A glutamate sits in the middle of a helical patch on the target, a colicin D immunity protein domain-containing protein from Enterocloster clostridioformis. Its acidic side chain has mostly greasy and aromatic neighbours, so a nanobody settling there meets two kinds of chemistry at once.

The target: MENQVLQQIADYLNGKITKEEYSIIVQEYMTLCGDDLIKRNISFYQKFMESVPDICLYYVDEPDDSDYKEREFRKNIQLIYRELMNLT

The starting nanobody: QVQLQESGGGLVQAGGSLRLSCAASGYTGRIYGTGWYRQAPGKEREFVAAILSGGITLYADSVKGRFTISRDNAKNTVYLQMNSLKPEDTAVYYCAAALEERRYEPYWGQGTQVTVSS

Predicted starting complex, target first:
């Protein structure tokens, strides 16, 4: 479970998916898989939940300067990726 | 109004197979992903499997290698192929959908009973 979560972040960072596509995946995890993730790794899930949904809300869901939103989304996602890798 | 209809449950001997279906109808929005949960009497509902956008599949450890989730977009139907069934798999199986307008709240089907006898 954690490895798939990390892989989808990496897919965004490597340009395989857009931030919009990644944001849908986050919503799917939150809606369908959250209980299983919590059981597997509370620290990982807690870190993911406290940051990633808000990053998606701030930089994907609201209309604004798309270049700024892309840069900030990428910057914040890279930081969380490093933190999440340390919790596996 | 969305309708999720599970089917394919029943009674089967241990080691047998069943294929569950979750058909979606009556929804004009977008369904992002679909999952399966199960609940045995006196136990908490537990995650079984999910198929997400882009075809990403996820399985609980207890079913990995035995169950396969798949999707037929033309029929708006998600399948759970359950092989090598054990008595421990006995539960009501629920389809759950991640709907575009229901952030973080699954829409649940009615459930279908699966009973695995020894």
């Amino acid at each position: 479970m954690e490895n798939q979560v990390l892989q989808q972040i990496a897919d965004y960072l490597n340009g395989k998916i857009t931030k919009e596509e990644y944001s849908i995946i986050v919503q799917e995890y939150m809606t369908l898989c959250g209980d299983d993730l919590i059981k597997r790794n509370i620290s990982f899930y807690q870190k993911f939940m406290e940051s990633v949904p808000d990053i998606c809300l701030y930089y994907v869901d609201e209309p604004d300067d798309s270049d700024y939103k892309e840069r900030e989304f990428r910057k914040n996602i890279q930081l969380i990726y490093r933190e999440l890798m340390n919790l596996t | 109004q969305v309708q999720l209809q599970e089917s394919g449950g029943g009674l089967v001997q241990a080691g047998g197979s069943l294929r569950l279906s979750c058909a979606a109808s009556g929804y004009t929005g977008r369904i992002y992903g679909t999952g399966w949960y199960r609940q045995a009497p006196g136990k908490e509902r537990e995650f079984v499997a999910a198929i997400l956008s882009g075809g990403i599949t996820l399985y609980a450890d207890s079913v990995k290698g035995r169950f396969t989730i798949s999707r037929d977009n033309a029929k708006n139907t998600v399948y759970l192929q359950m092989n090598s069934l054990k008595p421990e798999d006995t539960a009501v199986y629920y389809c759950a959908a991640a709907l575009e307008e229901r952030r973080y709240e699954p829409y649940w089907g009615q459930g279908t009973q699966v009973t695995v006898s020894s």

Every structure and outcome here was computed with a model, and none was measured. Residues are numbered sequentially along each chain, without an antibody numbering scheme.

That glutamate is Glu28. At the start, it formed hydrogen bonds with the nanobody's Gly33 in CDR1 and Ser53 in CDR2. CDR3 lay along the target's Gln27 and Thr31, while the framework covered the target's Leu32 and Cys33. Each variant was made from the best design so far, the incumbent, and compared with it.

## Variant 1: R30P

R30P, in CDR1, ranked about level with the start. The binder's Arg30 had only grazed the target's Ile24, and proline made no lasting contact, suggesting that the arginine contributed little. The incumbent stayed.

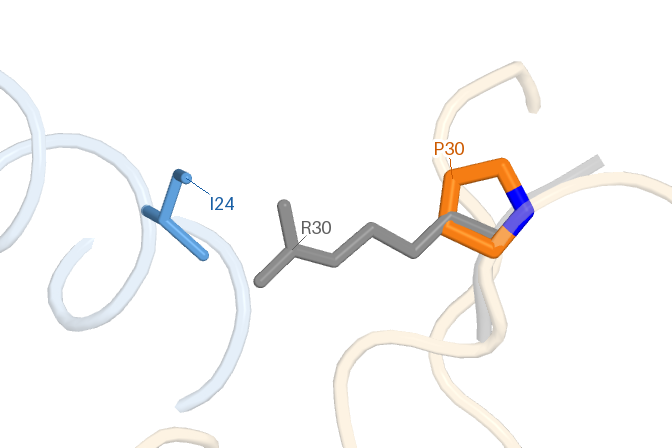
R30P beside the target's Ile24, with the old side chain in gray, the new one in orange and target residues in blue. Each close-up shows one of several predicted models, with close polar atoms joined by dashes; a bond that most other predictions lack is treated as absent in the text.

## Variant 2: L58V

L58V, in CDR2, was predicted to boost binding. Leucine had rested against the target's Met1, Gln4 and Tyr29; valine kept Met1 and Tyr29 and traded Gln4 for Cys33. The shorter hydrophobic side chain may have let the surfaces settle together, since the binder's Tyr104 also reached the target's Pro53. This became the incumbent.

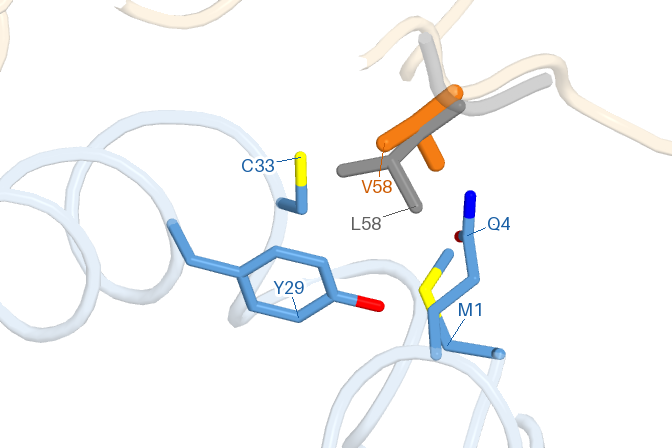
L58V with the target's Met1, Gln4, Tyr29 and Cys33.

## Variant 3: R30P/Y32Q

The CDR1 pair R30P/Y32Q ranked better. Tyrosine had lain across the target's Ile24, Gln27 and Glu28, whereas Gln32 made a backbone hydrogen bond with Glu28, and the binder's Ile31 now leaned on Gln27. Pro30 only brushed the target. Because R30P had been neutral earlier, Y32Q was the likelier cause, though it was never tested alone. Both edits were carried forward.

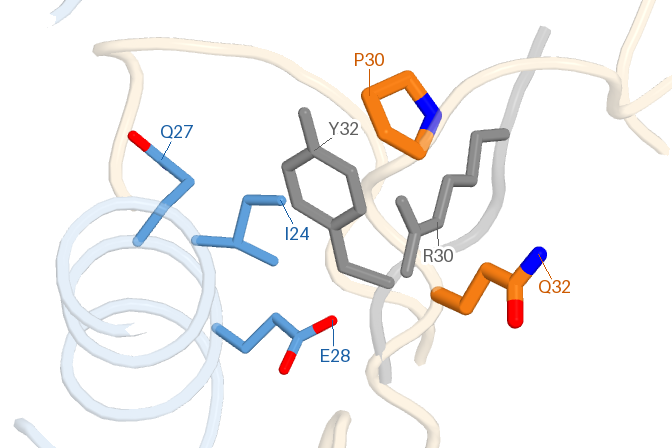
Y32Q and R30P near the target's Ile24, Gln27 and Glu28.

## Variant 4: S53T

With S53T in CDR2, predicted binding was essentially unchanged. Threonine retained serine's backbone and side-chain hydrogen bonds to the target's Glu28 and added contact with Ile24. Both residues carry a hydroxyl, which probably explains the tolerance. Serine stayed.

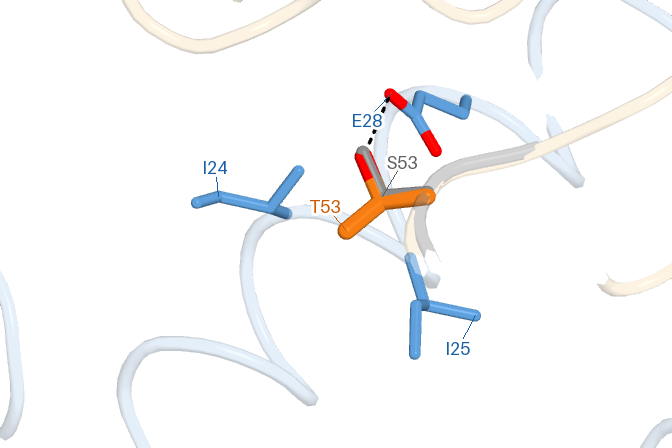
S53T with the target's Ile24, Ile25 and Glu28.

## Variant 5: G33R/R102G

G33R/R102G, spanning CDR1 and CDR3, was expected to hurt badly, and the model could not place the nanobody reliably. Gly33 had bonded through its backbone to the target's Glu28, while Arg102 had touched the target's Gln27 and Leu57. Arginine might seem a natural partner for glutamate, but a glycine this close may leave no room for it. Either edit could have contributed, and neither was kept.

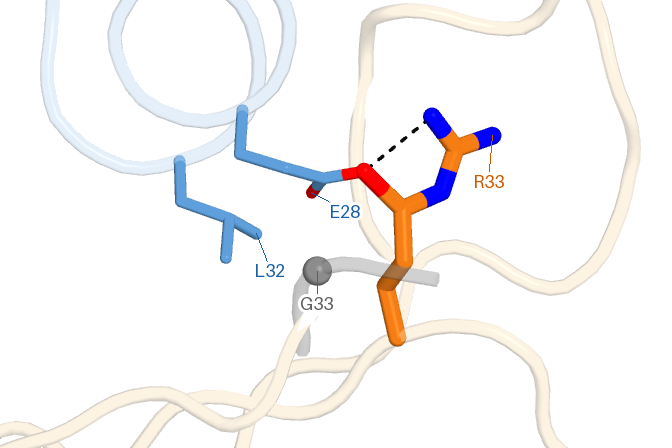
G33R beside the target's Glu28 and Leu32.

## Variant 6: A50F/E100Y

A50F/E100Y ranked far worse and was dropped. In CDR2, Ala50 had sat against the target's Leu32; phenylalanine met Cys33 instead, and the binder's Phe47 lost that cysteine. In CDR3, Tyr100 gave up a backbone hydrogen bond to the target's Gln27 without a stable replacement. Crowding at position 50 is plausible but was not isolated.

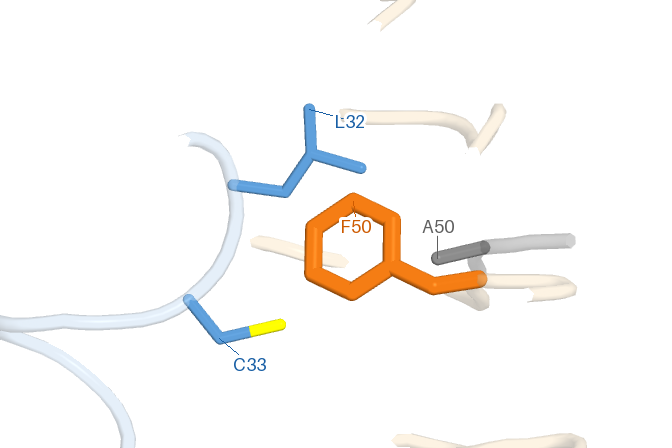
A50F with the target's Leu32 and Cys33.

## Variant 7: R102Y

By the model, R102Y in CDR3 was about as likely to bind as the incumbent. Tyrosine preserved arginine's contacts with the target's Gln27 and Leu57 and added a hydrogen bond to the backbone of Cys56. However, the binder's Glu100 and Arg103 lost their bonds to Gln27, perhaps cancelling the gain. Arginine remained.

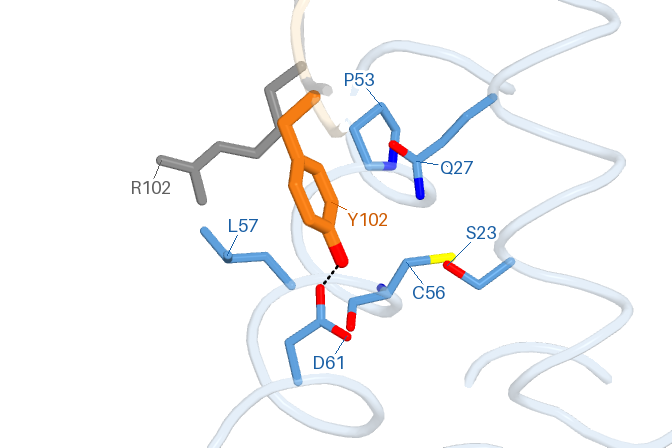
R102Y among the target's Ser23, Gln27, Pro53, Cys56, Leu57 and Asp61.

## Variant 8: I31H/G33K

Two CDR1 edits, I31H/G33K, were predicted to diminish binding sharply. Histidine lost isoleucine's contact with the target's Gln27. Lysine pressed against the target's Glu28, but the backbone hydrogen bonds from binder positions 32 and 33 vanished. A positive charge apparently could not make up for disturbing the loop, and both edits were discarded.

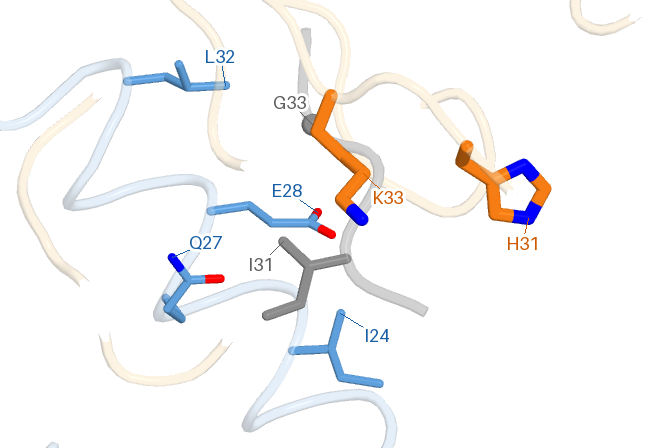
G33K and I31H with the target's Ile24, Gln27, Glu28 and Leu32.

## Variant 9: Q32Y/V58D

Q32Y/V58D ranked worse, leaving the incumbent in place. The restored tyrosine lay on the target's Ile24 and Glu28 but lacked Gln32's backbone bond. Of valine's contacts, aspartate kept only the target's Met1, and it brought a negative charge close to the target's Asp36. Both the lost bond and the repulsion could have mattered.

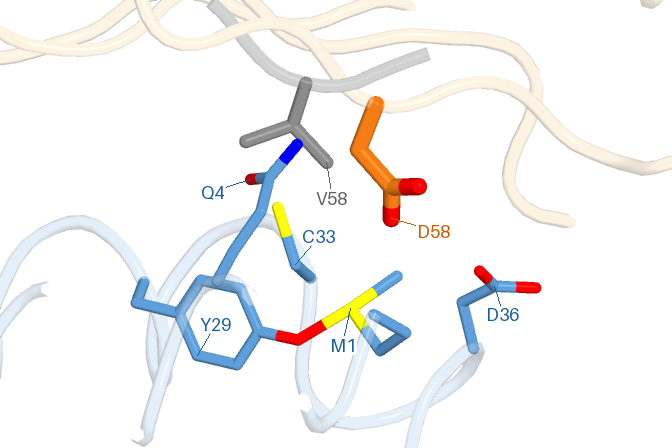
V58D with the target's Met1, Gln4, Tyr29, Cys33 and Asp36.

## Variant 10: I31L/R103P

I31L/R103P was expected to help. In CDR1, isoleucine had touched only the target's Gln27, while leucine spread across Ile24, Gln27 and Glu28. In CDR3, Pro103 merely skimmed Gln27, and binder positions 100, 102 and 103 lost their backbone bonds to it. Meanwhile the binder's Tyr104 gained one to the target's Thr31, and its Glu101 no longer sat near the target's like-charged Asp61. Either loop could account for the gain, and the pair became the new incumbent.

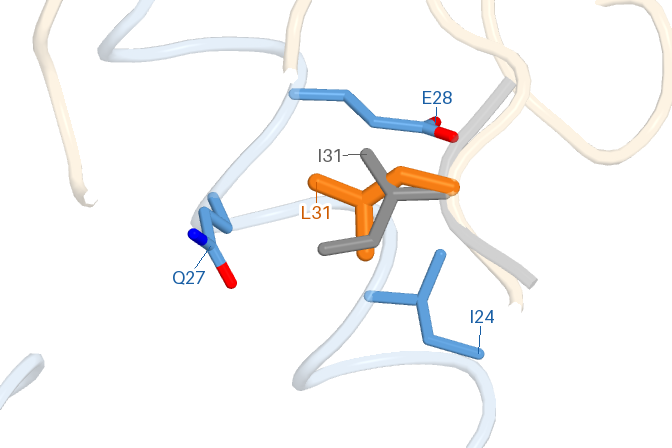
I31L against the target's Ile24, Gln27 and Glu28.

## Variant 11: L52I/P103V

The model found L52I/P103V less likely to bind. In CDR2, isoleucine added the target's Ile25 and Leu32 to leucine's contacts with Glu28 and Tyr29, and Val103 regained a backbone bond to the target's Gln27. Yet the binder's Leu31 and Gln32 both let go of Glu28, which may have outweighed the additions. Neither edit was retained.

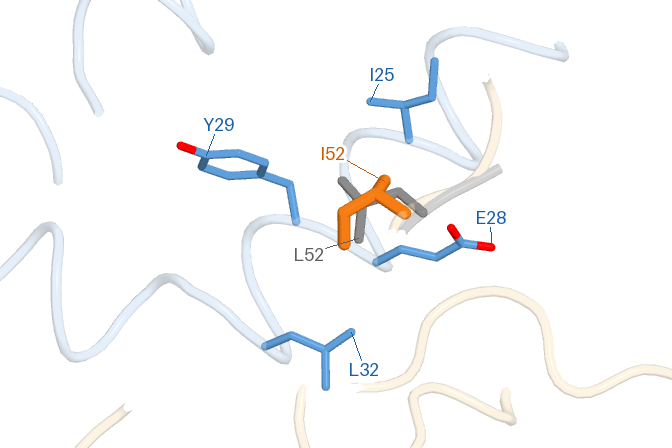
L52I with the target's Ile25, Glu28, Tyr29 and Leu32.

## Variant 12: G33Y/L52E

G33Y/L52E ranked far below the incumbent and was rejected, with no trustworthy pose to inspect. Both original residues had touched the target's Glu28. A ring replacing glycine could clash there, and a glutamate replacing leucine could be repelled, but these remain inferences.

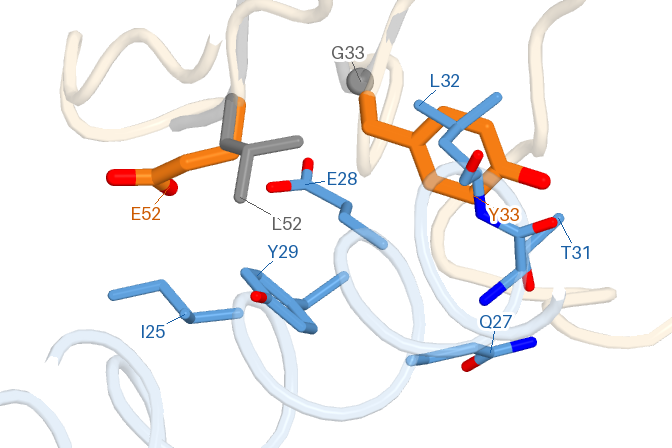
G33Y and L52E laid onto the earlier design's pose, near the target's Ile25, Gln27, Glu28, Tyr29, Thr31 and Leu32.

## Variant 13: S53L/Y104Q

Predicted binding diminished with S53L/Y104Q. Leucine reached the target's Glu21, Ile24 and Ile25 but lacked serine's hydroxyl for Glu28. In CDR3, glutamine kept the backbone bond to the target's Thr31 while surrendering tyrosine's packing on Val26, Gln27, Met30, Met49 and Pro53. Either loss could explain the result, and the incumbent stood.

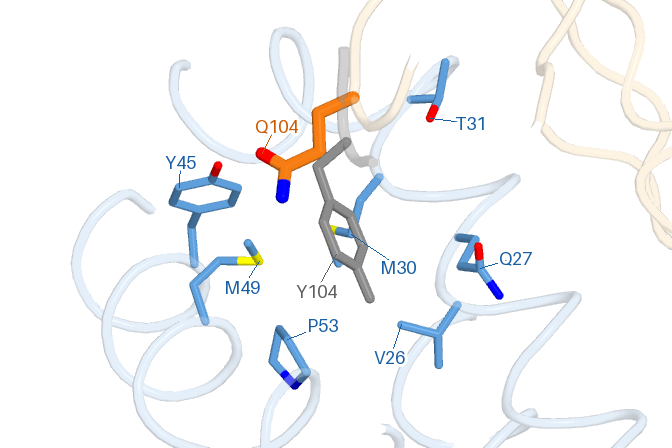
Y104Q with the target's Val26, Gln27, Met30, Thr31, Tyr45, Met49 and Pro53.

## Variant 14: L52R

L52R alone was expected to hurt a great deal. Like leucine, arginine lay against the target's Glu28 and Tyr29, but it formed no salt bridge. The binder's Pro30 lost the target's Ile24, and its Leu31 and Gln32 lost Glu28. The long, charged side chain seems to have unseated CDR1, so leucine stayed.

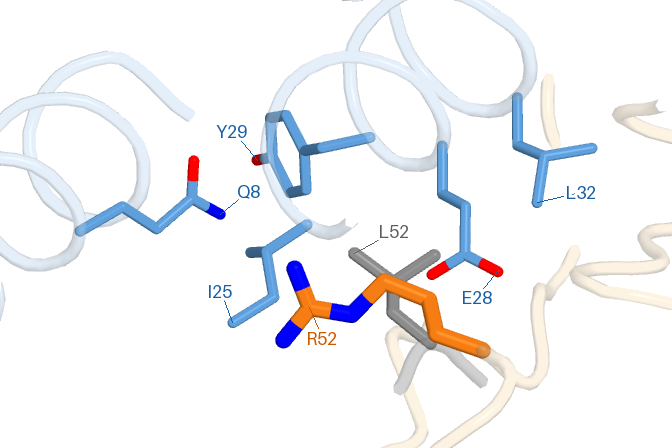
L52R with the target's Gln8, Ile25, Glu28, Tyr29 and Leu32.

## Variant 15: S53K/A97F

S53K/A97F ranked worse and was set aside. Lysine touched the target's Glu21 and Ile24 and kept the backbone bond to Glu28, but serine's side-chain bond was gone. In CDR3, alanine had grazed the target's Thr31 and Leu32, and phenylalanine grazed only Leu32. The missing hydroxyl is a reasonable suspect, though the added ring cannot be cleared.

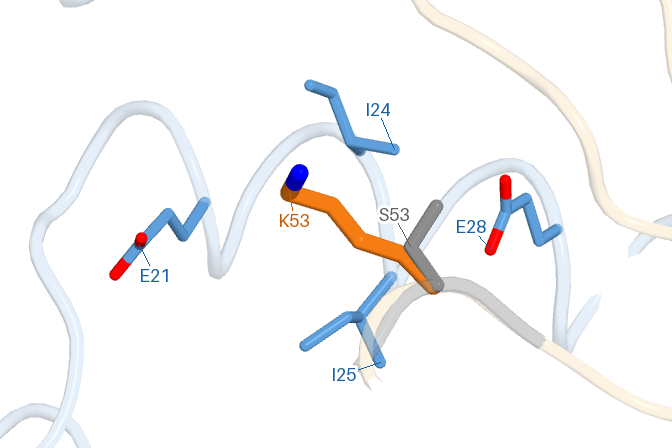
S53K with the target's Glu21, Ile24, Ile25 and Glu28.

## Variant 16: L31K/V58L

L31K/V58L was much less likely to bind, by the model. Lysine held none of Leu31's contacts with the target's Ile24, Gln27 and Glu28. Leu58 kept the target's Cys33 and reached Gln4 but lost Met1 and Tyr29. Valine had already outranked leucine there, so both edits may have cost something. Neither was kept.

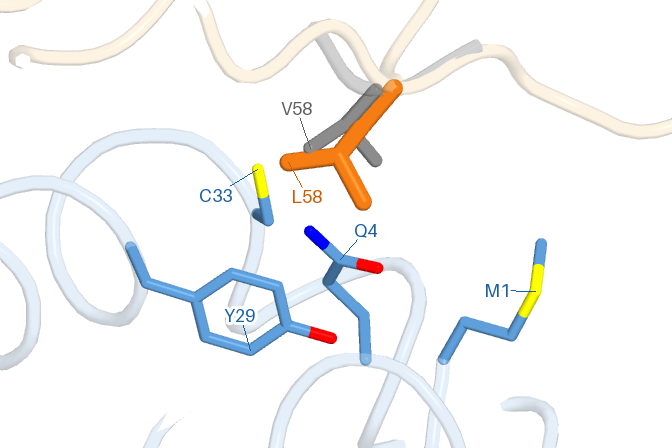
V58L with the target's Met1, Gln4, Tyr29 and Cys33.

## Variant 17: S53T/P103R

S53T/P103R was predicted to diminish binding. Threonine again preserved both bonds to the target's Glu28. Arg103 found no stable partner where proline had skimmed the target's Gln27, and the binder's Tyr104 lost its backbone bond to Thr31 on the target. Since S53T had been neutral earlier, this points to proline, perhaps as a brace for CDR3. The incumbent held.

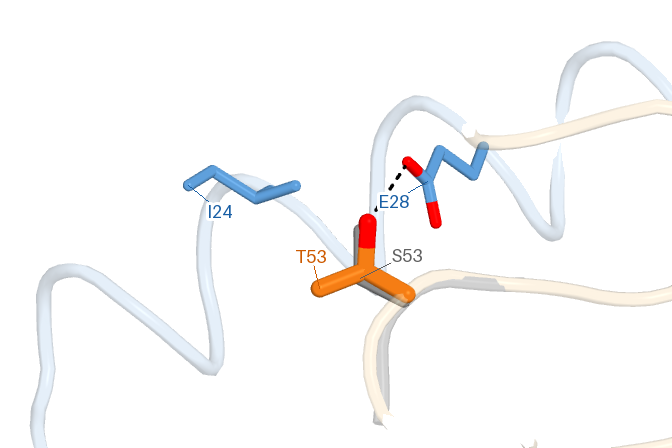
S53T beside the target's Ile24 and Glu28.

## Variant 18: T34V/A50D

T34V/A50D ranked far worse, and no dependable complex emerged. Thr34 in CDR1 had lightly touched the target's Leu32, and Ala50 had rested on it. Burying an aspartate against leucine would probably be costly, although the valine's part is unknown. Both edits were dropped.

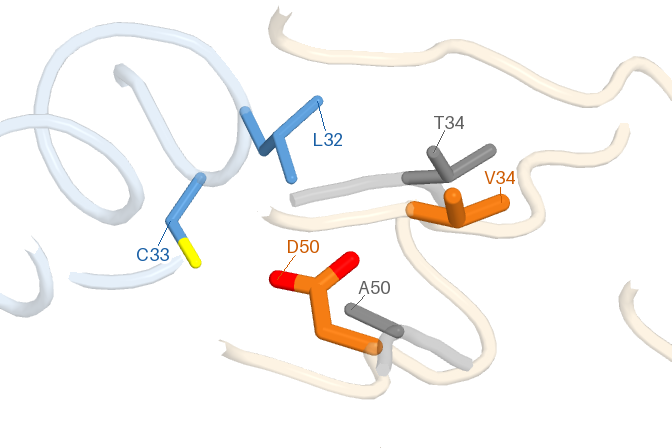
A50D and T34V near the target's Leu32 and Cys33.

## What this target wants

The best design was variant 10, carrying R30P/I31L/Y32Q/L58V/R103P. It ranked far better than the start, with a confidently predicted interface.

Its sequence: QVQLQESGGGLVQAGGSLRLSCAASGYTGPLQGTGWYRQAPGKEREFVAAILSGGITVYADSVKGRFTISRDNAKNTVYLQMNSLKPEDTAVYYCAAALEERPYEPYWGQGTQVTVSS

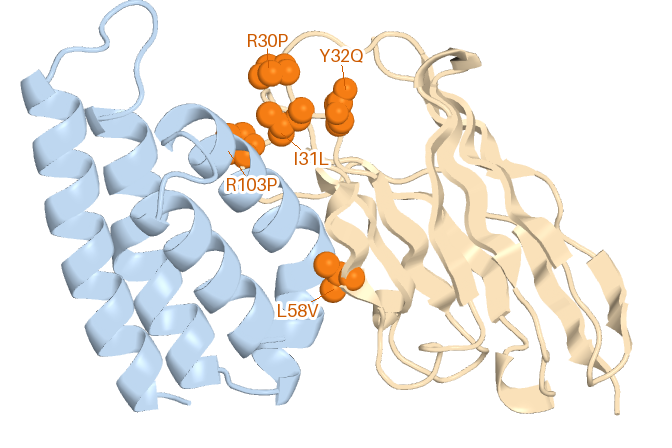
The final complex, with the target in pale blue, the binder in pale orange and side chains that differ from the start as orange spheres.

The predictions favor surrounding the target's Glu28 with uncharged hydrogen-bonding partners: backbone bonds from the binder's Gln32 and Gly33, and a small hydroxyl side chain at position 53. Around these, they favor well-fitted hydrophobic residues, with Leu31 on the target's Ile24 and Gln27, Leu52 on its Tyr29, and Val58 among its Met1, Tyr29 and Cys33.

Small Ala50 appears to suit the target's Leu32, alongside the framework's Tyr37 and Phe47, which were never varied. In CDR3, the predictions favor proline at 103 and a broad aromatic side chain at 104, covering the target's Met30, Met49 and Pro53.

They argue against any large side chain at binder position 33, bulk or charge at 50, charge at 31 or 52, and an acid at 58, though much of that evidence came from paired edits. Above all, they discourage chasing Glu28 with lysine or arginine: every variant that put one at binder position 31, 33, 52 or 53 ranked worse.